# Swapping side chains on a minibinder for a YHS domain-containing protein

The target is a bacterial YHS domain-containing protein.

Target sequence: MGPIVDADWALYHLSRVLWDPIDPRRLGSLEDSLQYRVNGEVYRFASAATLRRFMRTPELWAGVVRDPITTRRFVPSSRSPAAYWFGGPYFFESESTKAEFLTDPVRYQIIRRM

Starting binder: SPLEEALKLLQEIIELIELFVDKPATAAQLKELERLAKKFRKAVKKFRKQVKREANAPDGKQNKLYLSDLEYDDQVLVLFIAHVRRKVKERNQ

A model of the two together, with the target as the first chain:
């Protein structure tokens, strides 16, 4: 009898973001200095230049993320409410879900294995 | 390359699994997941052979890390697919 082995468990454990989101023909590096988090998801980069470009406007490059309160998938924009938590930004579908997240970020944060 | 093939298949697998977060997998989706997972395992086996052959190449250490991650991913898929099979079987009984 192990832990719950559902879709969320599988998505947590699988190597999810190995391709550079700025230059998707290049593999992201495994170096700790070439990674960044958005909504708890880990993105990896082939170079410092692509990392820096991603960090300037992560909402343009992250693709689909998950609101940590509703668990729904959405594509963030420059108008998405945001807060910084534990290594990177979280984008939200609404000010309401941002406010709820901030009441207890540890409870709602999304954690992915590196 | 075997690495690129494995990563491409893993991405397809992840996209399929995301559909199961809100809805149970259908029998057809389970069959597709199993098909992709078999191809993924085959690509990982090819990559393992390449990593052994090229252990002393400039990228050898980094490729060993990729291989370790992909072999762990294969084990995650074994457990998850067993879970999905049980769920599909329960619905058909």
């Amino acid at each position: 009898m192990g832990p719950i082995v559902d879709a969320d468990w599988a998505l947590y454990h699988l190597s999810r973001v190995l391709w550079d989101p700025i230059d998707p023909r290049r593999l992201g590096s495994l170096e700790d200095s070439l990674q960044y988090r958005v909504n708890g998801e880990v993105y990896r980069f082939a170079s410092a230049a692509t990392l820096r470009r991603f960090m300037r406007t992560p909402e343009l490059w992250a693709g689909v993320v998950r609101d940590p309160i509703t668990t729904r998938r959405f594509v963030p924009s420059s108008r998405s409410p945001a807060a910084y938590w534990f290594g990177g930004p979280y984008f939200f579908e609404s000010e309401s879900t941002k406010a709820e997240f901030l009441t207890d970020p540890v409870r709602y944060q999304i954690i992915r294995r590196m | 390359s075997p690495l690129e093939e494995a990563l491409k298949l893993l991405q397809e697998i992840i996209e399929l699994i995301e559909l199961f977060v809100d809805k149970p997998a259908t029998a057809a989706q389970l069959k597709e997941l199993e098909r992709l997972a078999k191809k993924f395992r085959k690509a990982v086996k090819k990559f393992r052979k390449q990593v052994k052959r090229e252990a002393n190449a400039p990228d050898g250490k980094q490729n060993k890390l990729y291989l370790s991650d992909l072999e762990y991913d294969d084990q995650v898929l074994v457990l998850f697919i067993a879970h999905v099979r049980r769920k599909v079987k329960e619905r058909n009984q």

Every structure and binding outcome here is predicted by computation, and none is measured.

## Step 1: p.Leu10Met + p.Gln62Leu + p.Tyr72Val

Problem: Binder Leu10 grazes target Leu14 and Ser15, Gln62 grazes target Ser29 and Leu30, and Tyr72 hydrogen-bonds to target His13 while resting against Arg113. Does swapping all three hurt binding?

Solution: Yes, predicted binding drops sharply, and no reliable pose emerges. No single swap can be blamed. The starting design remains the reference, the best design so far.

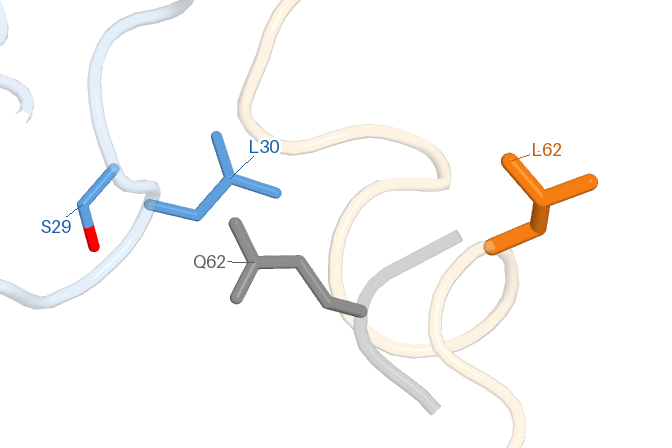
Overlay of p.Gln62Leu near target Ser29 and Leu30, with the old side chain gray, the new one orange and target residues blue. In every panel, a dashed line is a polar contact in that particular model; the text follows the consensus of the predictions, so the two can differ.

## Step 2: p.Tyr72Phe

Problem: Phenylalanine removes only the hydroxyl from binder Tyr72, the partner of target His13 and Arg113. Which direction does binding move?

Solution: Steeply downward in the prediction, with no trustworthy pose. The hydroxyl appears important, possibly for its hydrogen bond to His13, and its loss could also explain step 1.

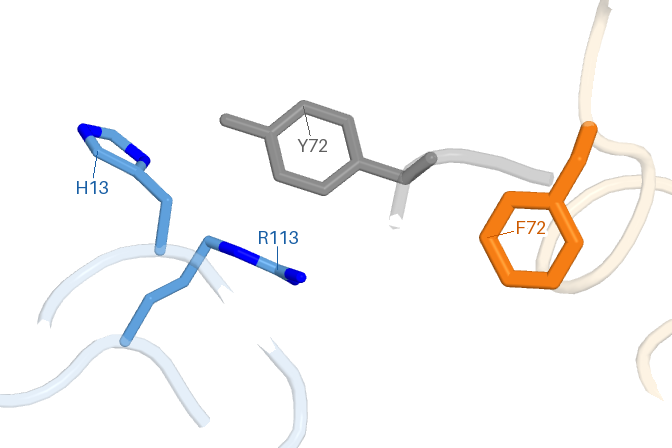
Overlay of p.Tyr72Phe near target His13 and Arg113.

## Step 3: p.Leu65Lys + p.Tyr66Phe

Problem: In the binder's third helix, Leu65 and Tyr66 both lean on target Leu30, and Tyr66 hydrogen-bonds to the target backbone at Gly28. Is this variant a poorer binder than the reference?

Solution: No, it is predicted to bind better and becomes the reference. Phe66 keeps the Leu30 contact, while Lys65 just brushes target Met114. The hydrogen bond seems dispensable, but the contacts do not explain the gain.

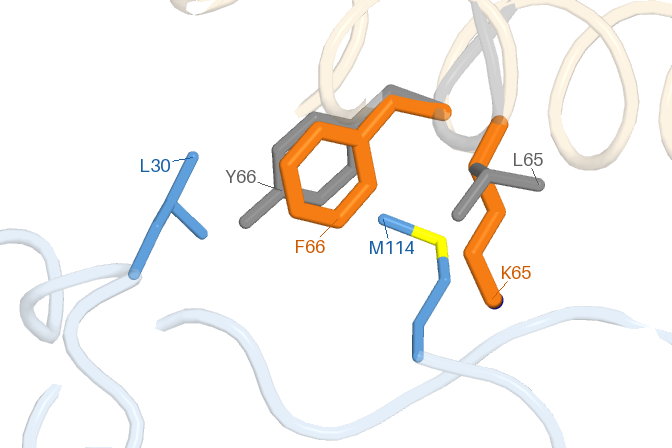
Overlay of p.Leu65Lys + p.Tyr66Phe near target Leu30 and Met114.

## Step 4: p.Glu4Trp + p.Val21Arg + p.Ala27Glu

Problem: Binder Glu4 and Ala27 have no consistent target contact in the reference, and Val21 skims target Ala7, Leu11 and Arg73. What is the direction of any change in binding?

Solution: Downward: predicted binding deteriorates. Trp4 meets target Trp19, and Glu27 finds no steady partner. Arg21 forms a salt bridge with target Asp8 but approaches the positive Arg73. Binder Asp69 also loses its bridge to target Arg113, so the cause is ambiguous.

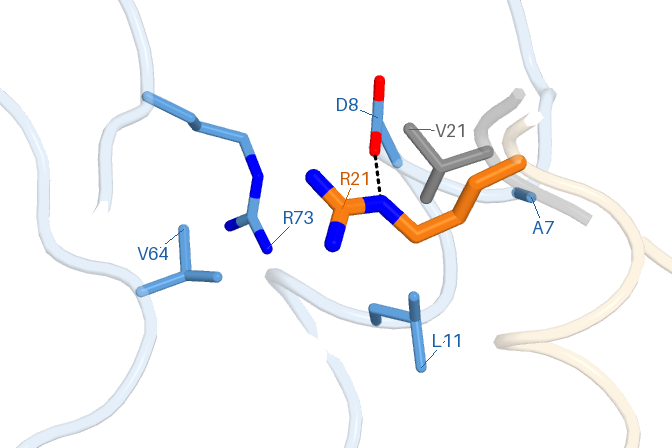
Close-up of p.Val21Arg with target Ala7, Asp8, Leu11 and Arg73.

## Step 5: p.Val21Arg

Problem: Binder Val21, lightly touching target Ala7, Leu11 and Arg73, now changes alone. Does arginine hurt binding?

Solution: Yes, it hurts modelled binding. Arg21 bridges to target Asp8 and touches Leu11, but lies near target Arg66. In this background, repulsion between the positive charges may outweigh the salt bridge.

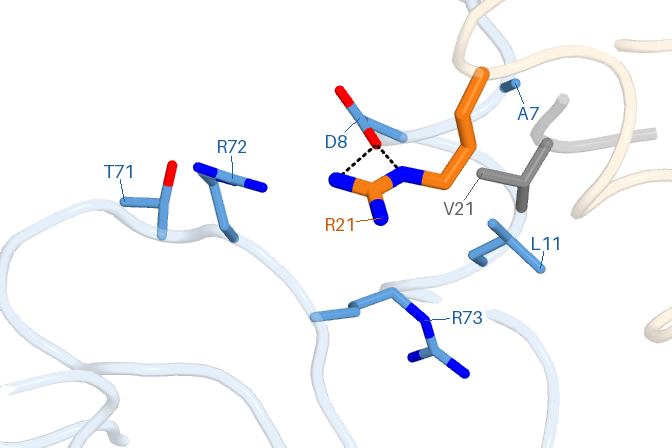
Close-up of p.Val21Arg with target Asp8, Leu11, Thr71 and Arg73.

## Step 6: p.Ile17Val

Problem: Ile17, in the binder's first helix, nestles against target Ala7, Ala10 and Leu11. Which way does binding move with valine?

Solution: Downward, by prediction. Val17 keeps Ala7 and Leu11 but no longer reaches Ala10. Being one carbon smaller, it probably leaves this hydrophobic patch underfilled.

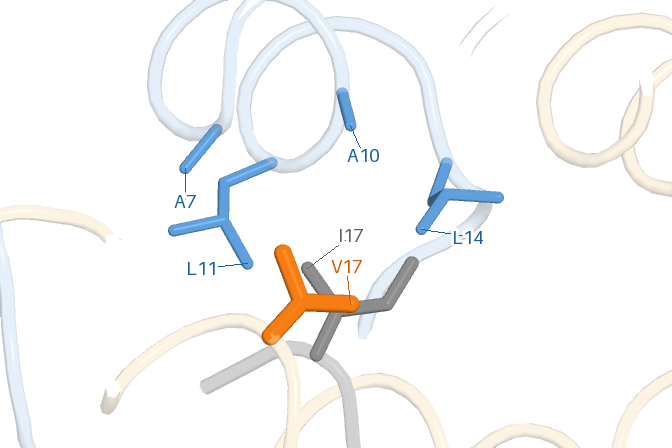
Close-up of p.Ile17Val with target Ala7, Ala10, Leu11 and Leu14.

## Step 7: p.Asp73Asn

Problem: Binder Asp73 sits on target Leu14 and Ser15, hydrogen-bonds to the serine's backbone and side chain, and bridges to target Arg113. Is the asparagine variant a poorer binder?

Solution: Yes, it is expected to be poorer. Asn73 preserves the packing and hydrogen bonds, but a neutral amide cannot form the salt bridge. This suggests that negative charge is useful here.

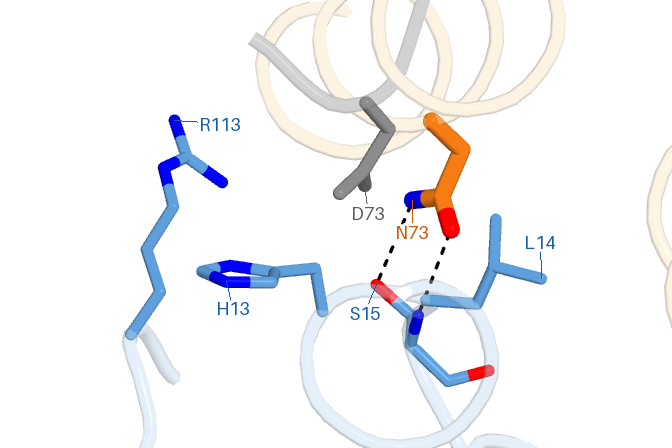
Close-up of p.Asp73Asn with target His13, Leu14, Ser15 and Arg113.

## Step 8: p.Asp69Gln + p.Leu79Asp + p.Phe80Arg

Problem: Binder Asp69 pairs with target Arg113, Leu79 rests on target Trp9, and Phe80 covers target Asp6, Ala7 and Ala10. In which direction, if any, does binding change?

Solution: Downward: computed binding deteriorates greatly, and the binder cannot be placed with confidence. Putting charges on a largely nonpolar surface is a plausible cause, though no swap is isolated.

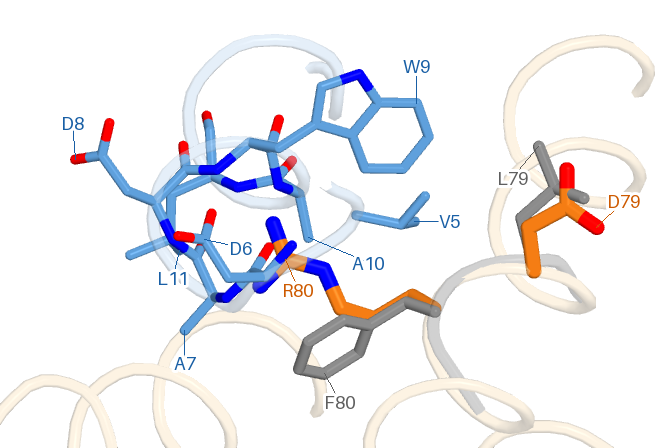
Overlay of p.Leu79Asp + p.Phe80Arg near target Asp6, Ala7, Trp9 and Ala10.

## Step 9: p.Phe66His + p.Leu77Ala

Problem: Binder Phe66 contacts target Leu30, and Leu77 contacts target Leu14. Do these swaps hurt binding?

Solution: Yes, predicted binding suffers badly, with no dependable pose. Histidine is more polar and alanine much smaller, so either or both may weaken hydrophobic packing against the target's leucines.

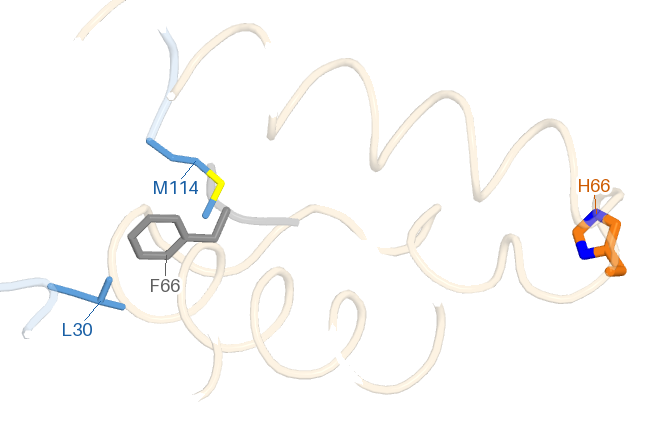
Overlay of p.Phe66His near target Leu30 and Met114.

## Step 10: p.Ile14Tyr + p.His83Glu

Problem: Binder Ile14 brushes target Leu11, Leu14 and Ser15, while His83 lies against target Val5 and Asp6. Which direction does binding move?

Solution: Nowhere; the prediction stays about flat and the reference stands. Tyr14 settles on target Leu11 and Val17, while Glu83 keeps only Val5. The swaps may each be neutral, or they may cancel.

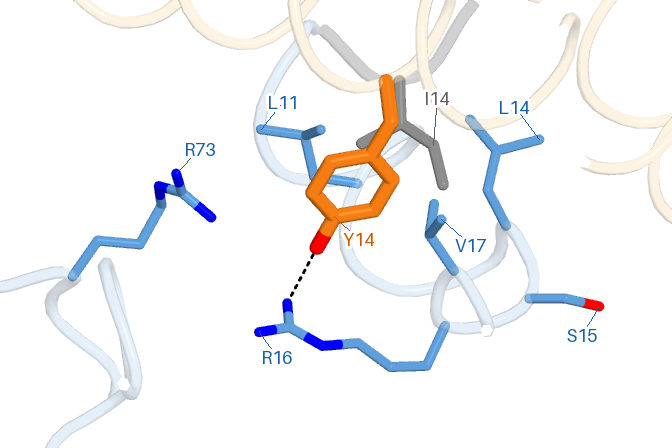
Close-up of p.Ile14Tyr with target Leu11, Leu14, Ser15 and Val17.

## Step 11: p.Leu7Val + p.Phe20Met + p.Ala57Ser

Problem: Binder Leu7 touches target Leu18 and Leu27, Phe20 grazes target Ala7, and Ala57 sits in a loop without steady contact. Is this variant a poorer binder?

Solution: No, it is predicted to be roughly equivalent, and is not kept. Val7 holds both leucines and adds target Trp19, while Met20 and Ser57 behave like their predecessors. Position 7 seems to tolerate a smaller hydrophobic residue.

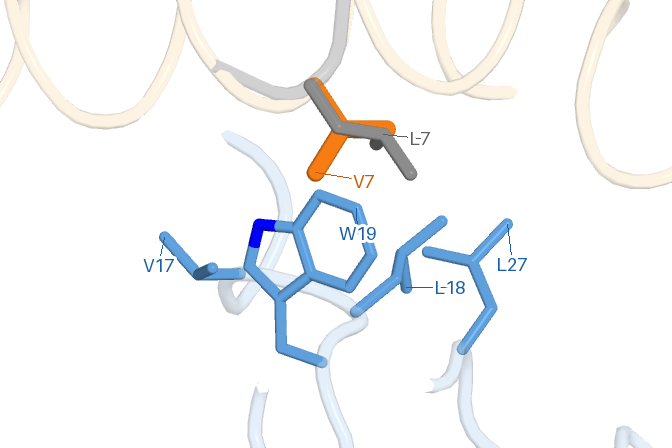
Overlay of p.Leu7Val near target Leu18, Trp19 and Leu27.

## Step 12: p.His83Leu

Problem: Binder His83 rests against target Val5 and Asp6. What is the direction of any change with leucine?

Solution: Downward: modelled binding weakens. Leu83 keeps only Val5, and binder Asp69 loses its bridge to target Arg113. Glu83 also gave up Asp6 in step 10 without a net penalty, so polarity may matter more than that contact, although Tyr14 could have compensated there.

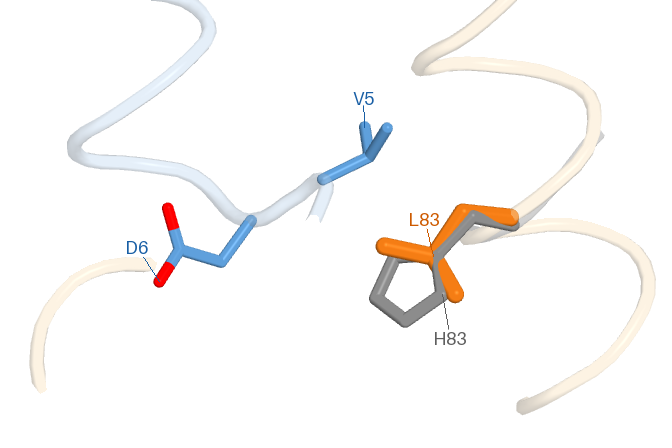
Close-up of p.His83Leu with target Val5 and Asp6.

## Step 13: p.Val21Arg + p.Lys61Glu + p.Asp69Ile

Problem: Binder Val21 skims target Ala7, Leu11 and Arg73, Lys61 has no regular target partner, and Asp69 bridges to target Arg113. Does this combination hurt binding?

Solution: No, it helps predicted binding greatly, and all three swaps enter the reference. Ile69 trades the salt bridge for packing against target Leu30 and Met114. Arg21 bridges to target Asp8 and touches Leu11 and Arg66, while Glu61 remains unengaged. Binder Glu15 now pairs with target Arg73, and Glu18 switches its bridge from Arg73 to Arg66.

Because Arg21 alone was unfavorable, Ile69's hydrophobic contacts are an attractive explanation, but the swaps may also cooperate.

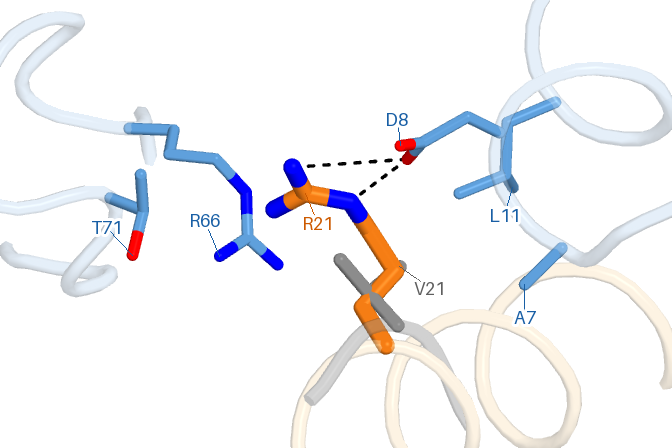
Overlay of p.Val21Arg near target Asp8, Leu11, Arg66 and Thr71.

## Step 14: p.Glu4Trp

Problem: In the new reference, Glu4, near the start of the binder's first helix, touches target Trp19. Which way does binding move with tryptophan?

Solution: Strongly upward in the prediction, making this the reference. Trp4 keeps Trp19 and extends across target loop residues Arg25, Arg26 and Leu27, while binder Leu7 releases Leu27. The broad indole ring probably covers surface that glutamate cannot. In step 4, with different companions and an earlier reference, it reached only Trp19, so its benefit seems to depend on context.

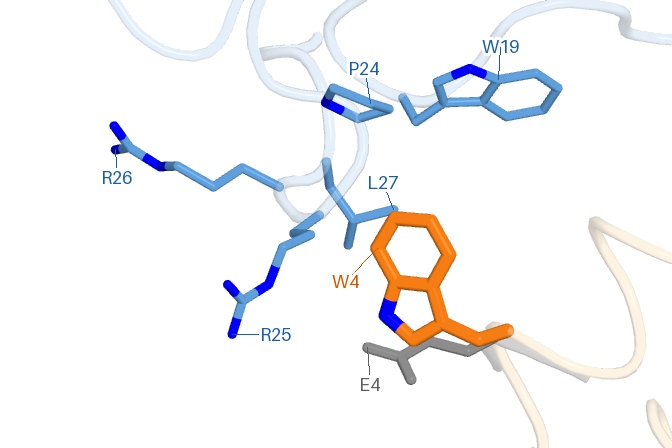
Close-up of p.Glu4Trp with target Trp19, Arg25, Arg26 and Leu27.

## Step 15: p.Glu18Lys + p.Arg21Leu + p.Val76Ser

Problem: Binder Glu18 bridges to target Arg16 and Arg66 and touches Leu11 and Arg73. Arg21 engages target Asp8, Leu11, Arg66 and Thr71, and Val76 fits against target Trp9, His13 and Leu14. Is this variant a poorer binder?

Solution: Yes, it is predicted to be far poorer. Lys18 retains only Leu11, Ser76 only Trp9, and Leu21 contacts target Ala7, Asp8 and Leu11. Binder Trp4 also loses target Arg25 and Arg26. Reversing a charge beside arginines and shedding hydrophobic contact are both likely costs, though their shares are unknown.

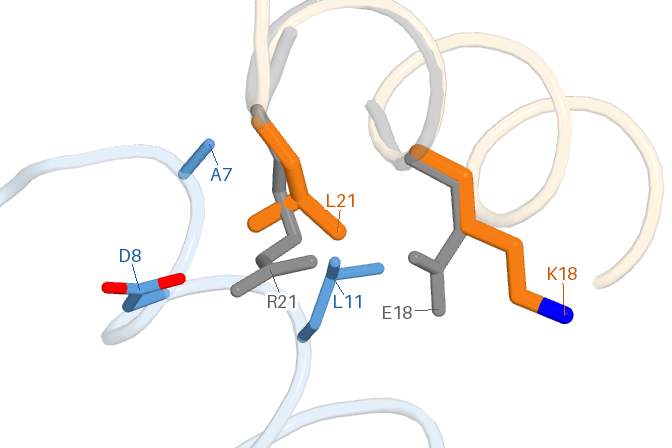
Overlay of p.Glu18Lys + p.Arg21Leu near target Ala7, Asp8 and Leu11.

## Step 16: p.Phe80Trp

Problem: Binder Phe80 covers target Asp6, Ala7 and Ala10. In which direction, if any, does a larger ring shift binding?

Solution: No clear change is predicted, so Phe80 stays. Trp80 adds contact with target Trp9 and hydrogen bonds to the Val5 and Asp6 backbone. Binder His83 and Arg21 lose their own hydrogen bonds to the target backbone, perhaps offsetting those gains.

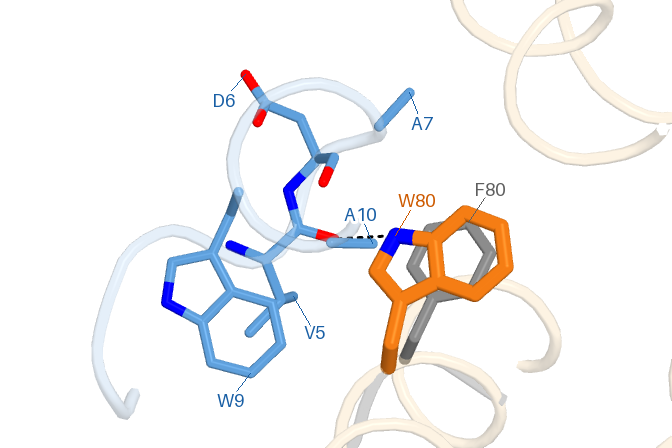
Close-up of p.Phe80Trp with target Val5, Asp6, Ala7, Trp9 and Ala10.

## Step 17: p.Arg21Val

Problem: Binder Arg21 bridges to target Asp8, hydrogen-bonds to the Thr71 backbone, and presses against Leu11 and the like-charged Arg66. Does restoring valine hurt binding?

Solution: No, predicted binding is essentially unchanged, and the reference keeps Arg21. Val21 touches target Arg66, and binder Asp22 picks up a hydrogen bond to Thr71. Binder Asp73 loses its bridge to target Arg113, apparently tolerably in this background. Arg21 looks dispensable, which points to the other swaps of step 13, most plausibly Ile69, as the source of that gain.

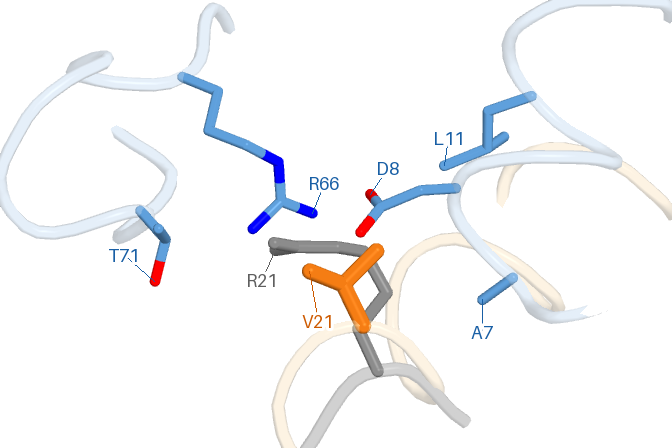
Close-up of p.Arg21Val with target Asp8, Leu11, Arg66 and Thr71.

## What this target wants from a binder

The best design comes from step 14 and carries p.Glu4Trp + p.Val21Arg + p.Lys61Glu + p.Leu65Lys + p.Tyr66Phe + p.Asp69Ile. It is predicted to bind far better than the start, through a confidently modelled interface on its first and third helices.

Final binder: SPLWEALKLLQEIIELIELFRDKPATAAQLKELERLAKKFRKAVKKFRKQVKREANAPDGEQNKKFLSILEYDDQVLVLFIAHVRRKVKERNQ

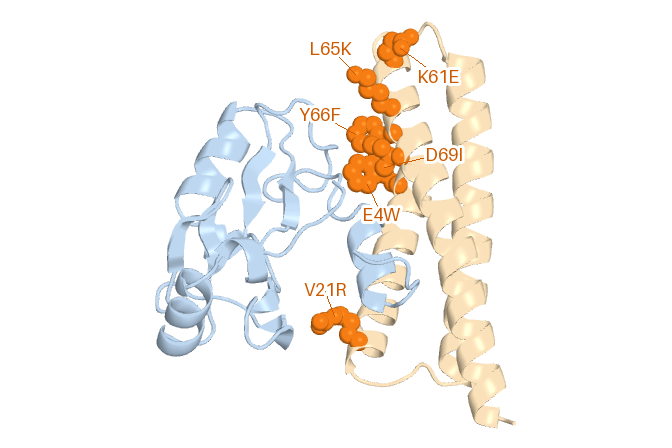
The whole final complex, with the target pale blue, the binder pale orange and side chains that differ from the start as orange spheres.

On the binder's first helix, the predictions favor tryptophan at 4 for the target loop around Trp19 and Leu27, and isoleucine at 17 for target Ala7, Ala10 and Leu11. An acidic residue at 18 probably suits the nearby target arginines. Positions 7 and 14 appear more forgiving.

On the third helix, they favor tyrosine at 72 beside target His13, aspartate at 73 beside target Ser15 and Arg113, an aromatic ring at 80, and histidine over leucine at 83. Combined swaps suggest keeping 66 and 69 hydrophobic against target Leu30, and 76, 77 and 79 hydrophobic along the target's Trp9 to Leu14 stretch.

The predictions argue against removing the hydroxyl at 72, neutralizing 73 or shortening 17, and less directly against positive charge at 18 or charges at 79 and 80. As position 21 shows, a new salt bridge need not improve predicted binding, particularly with a like charge next door.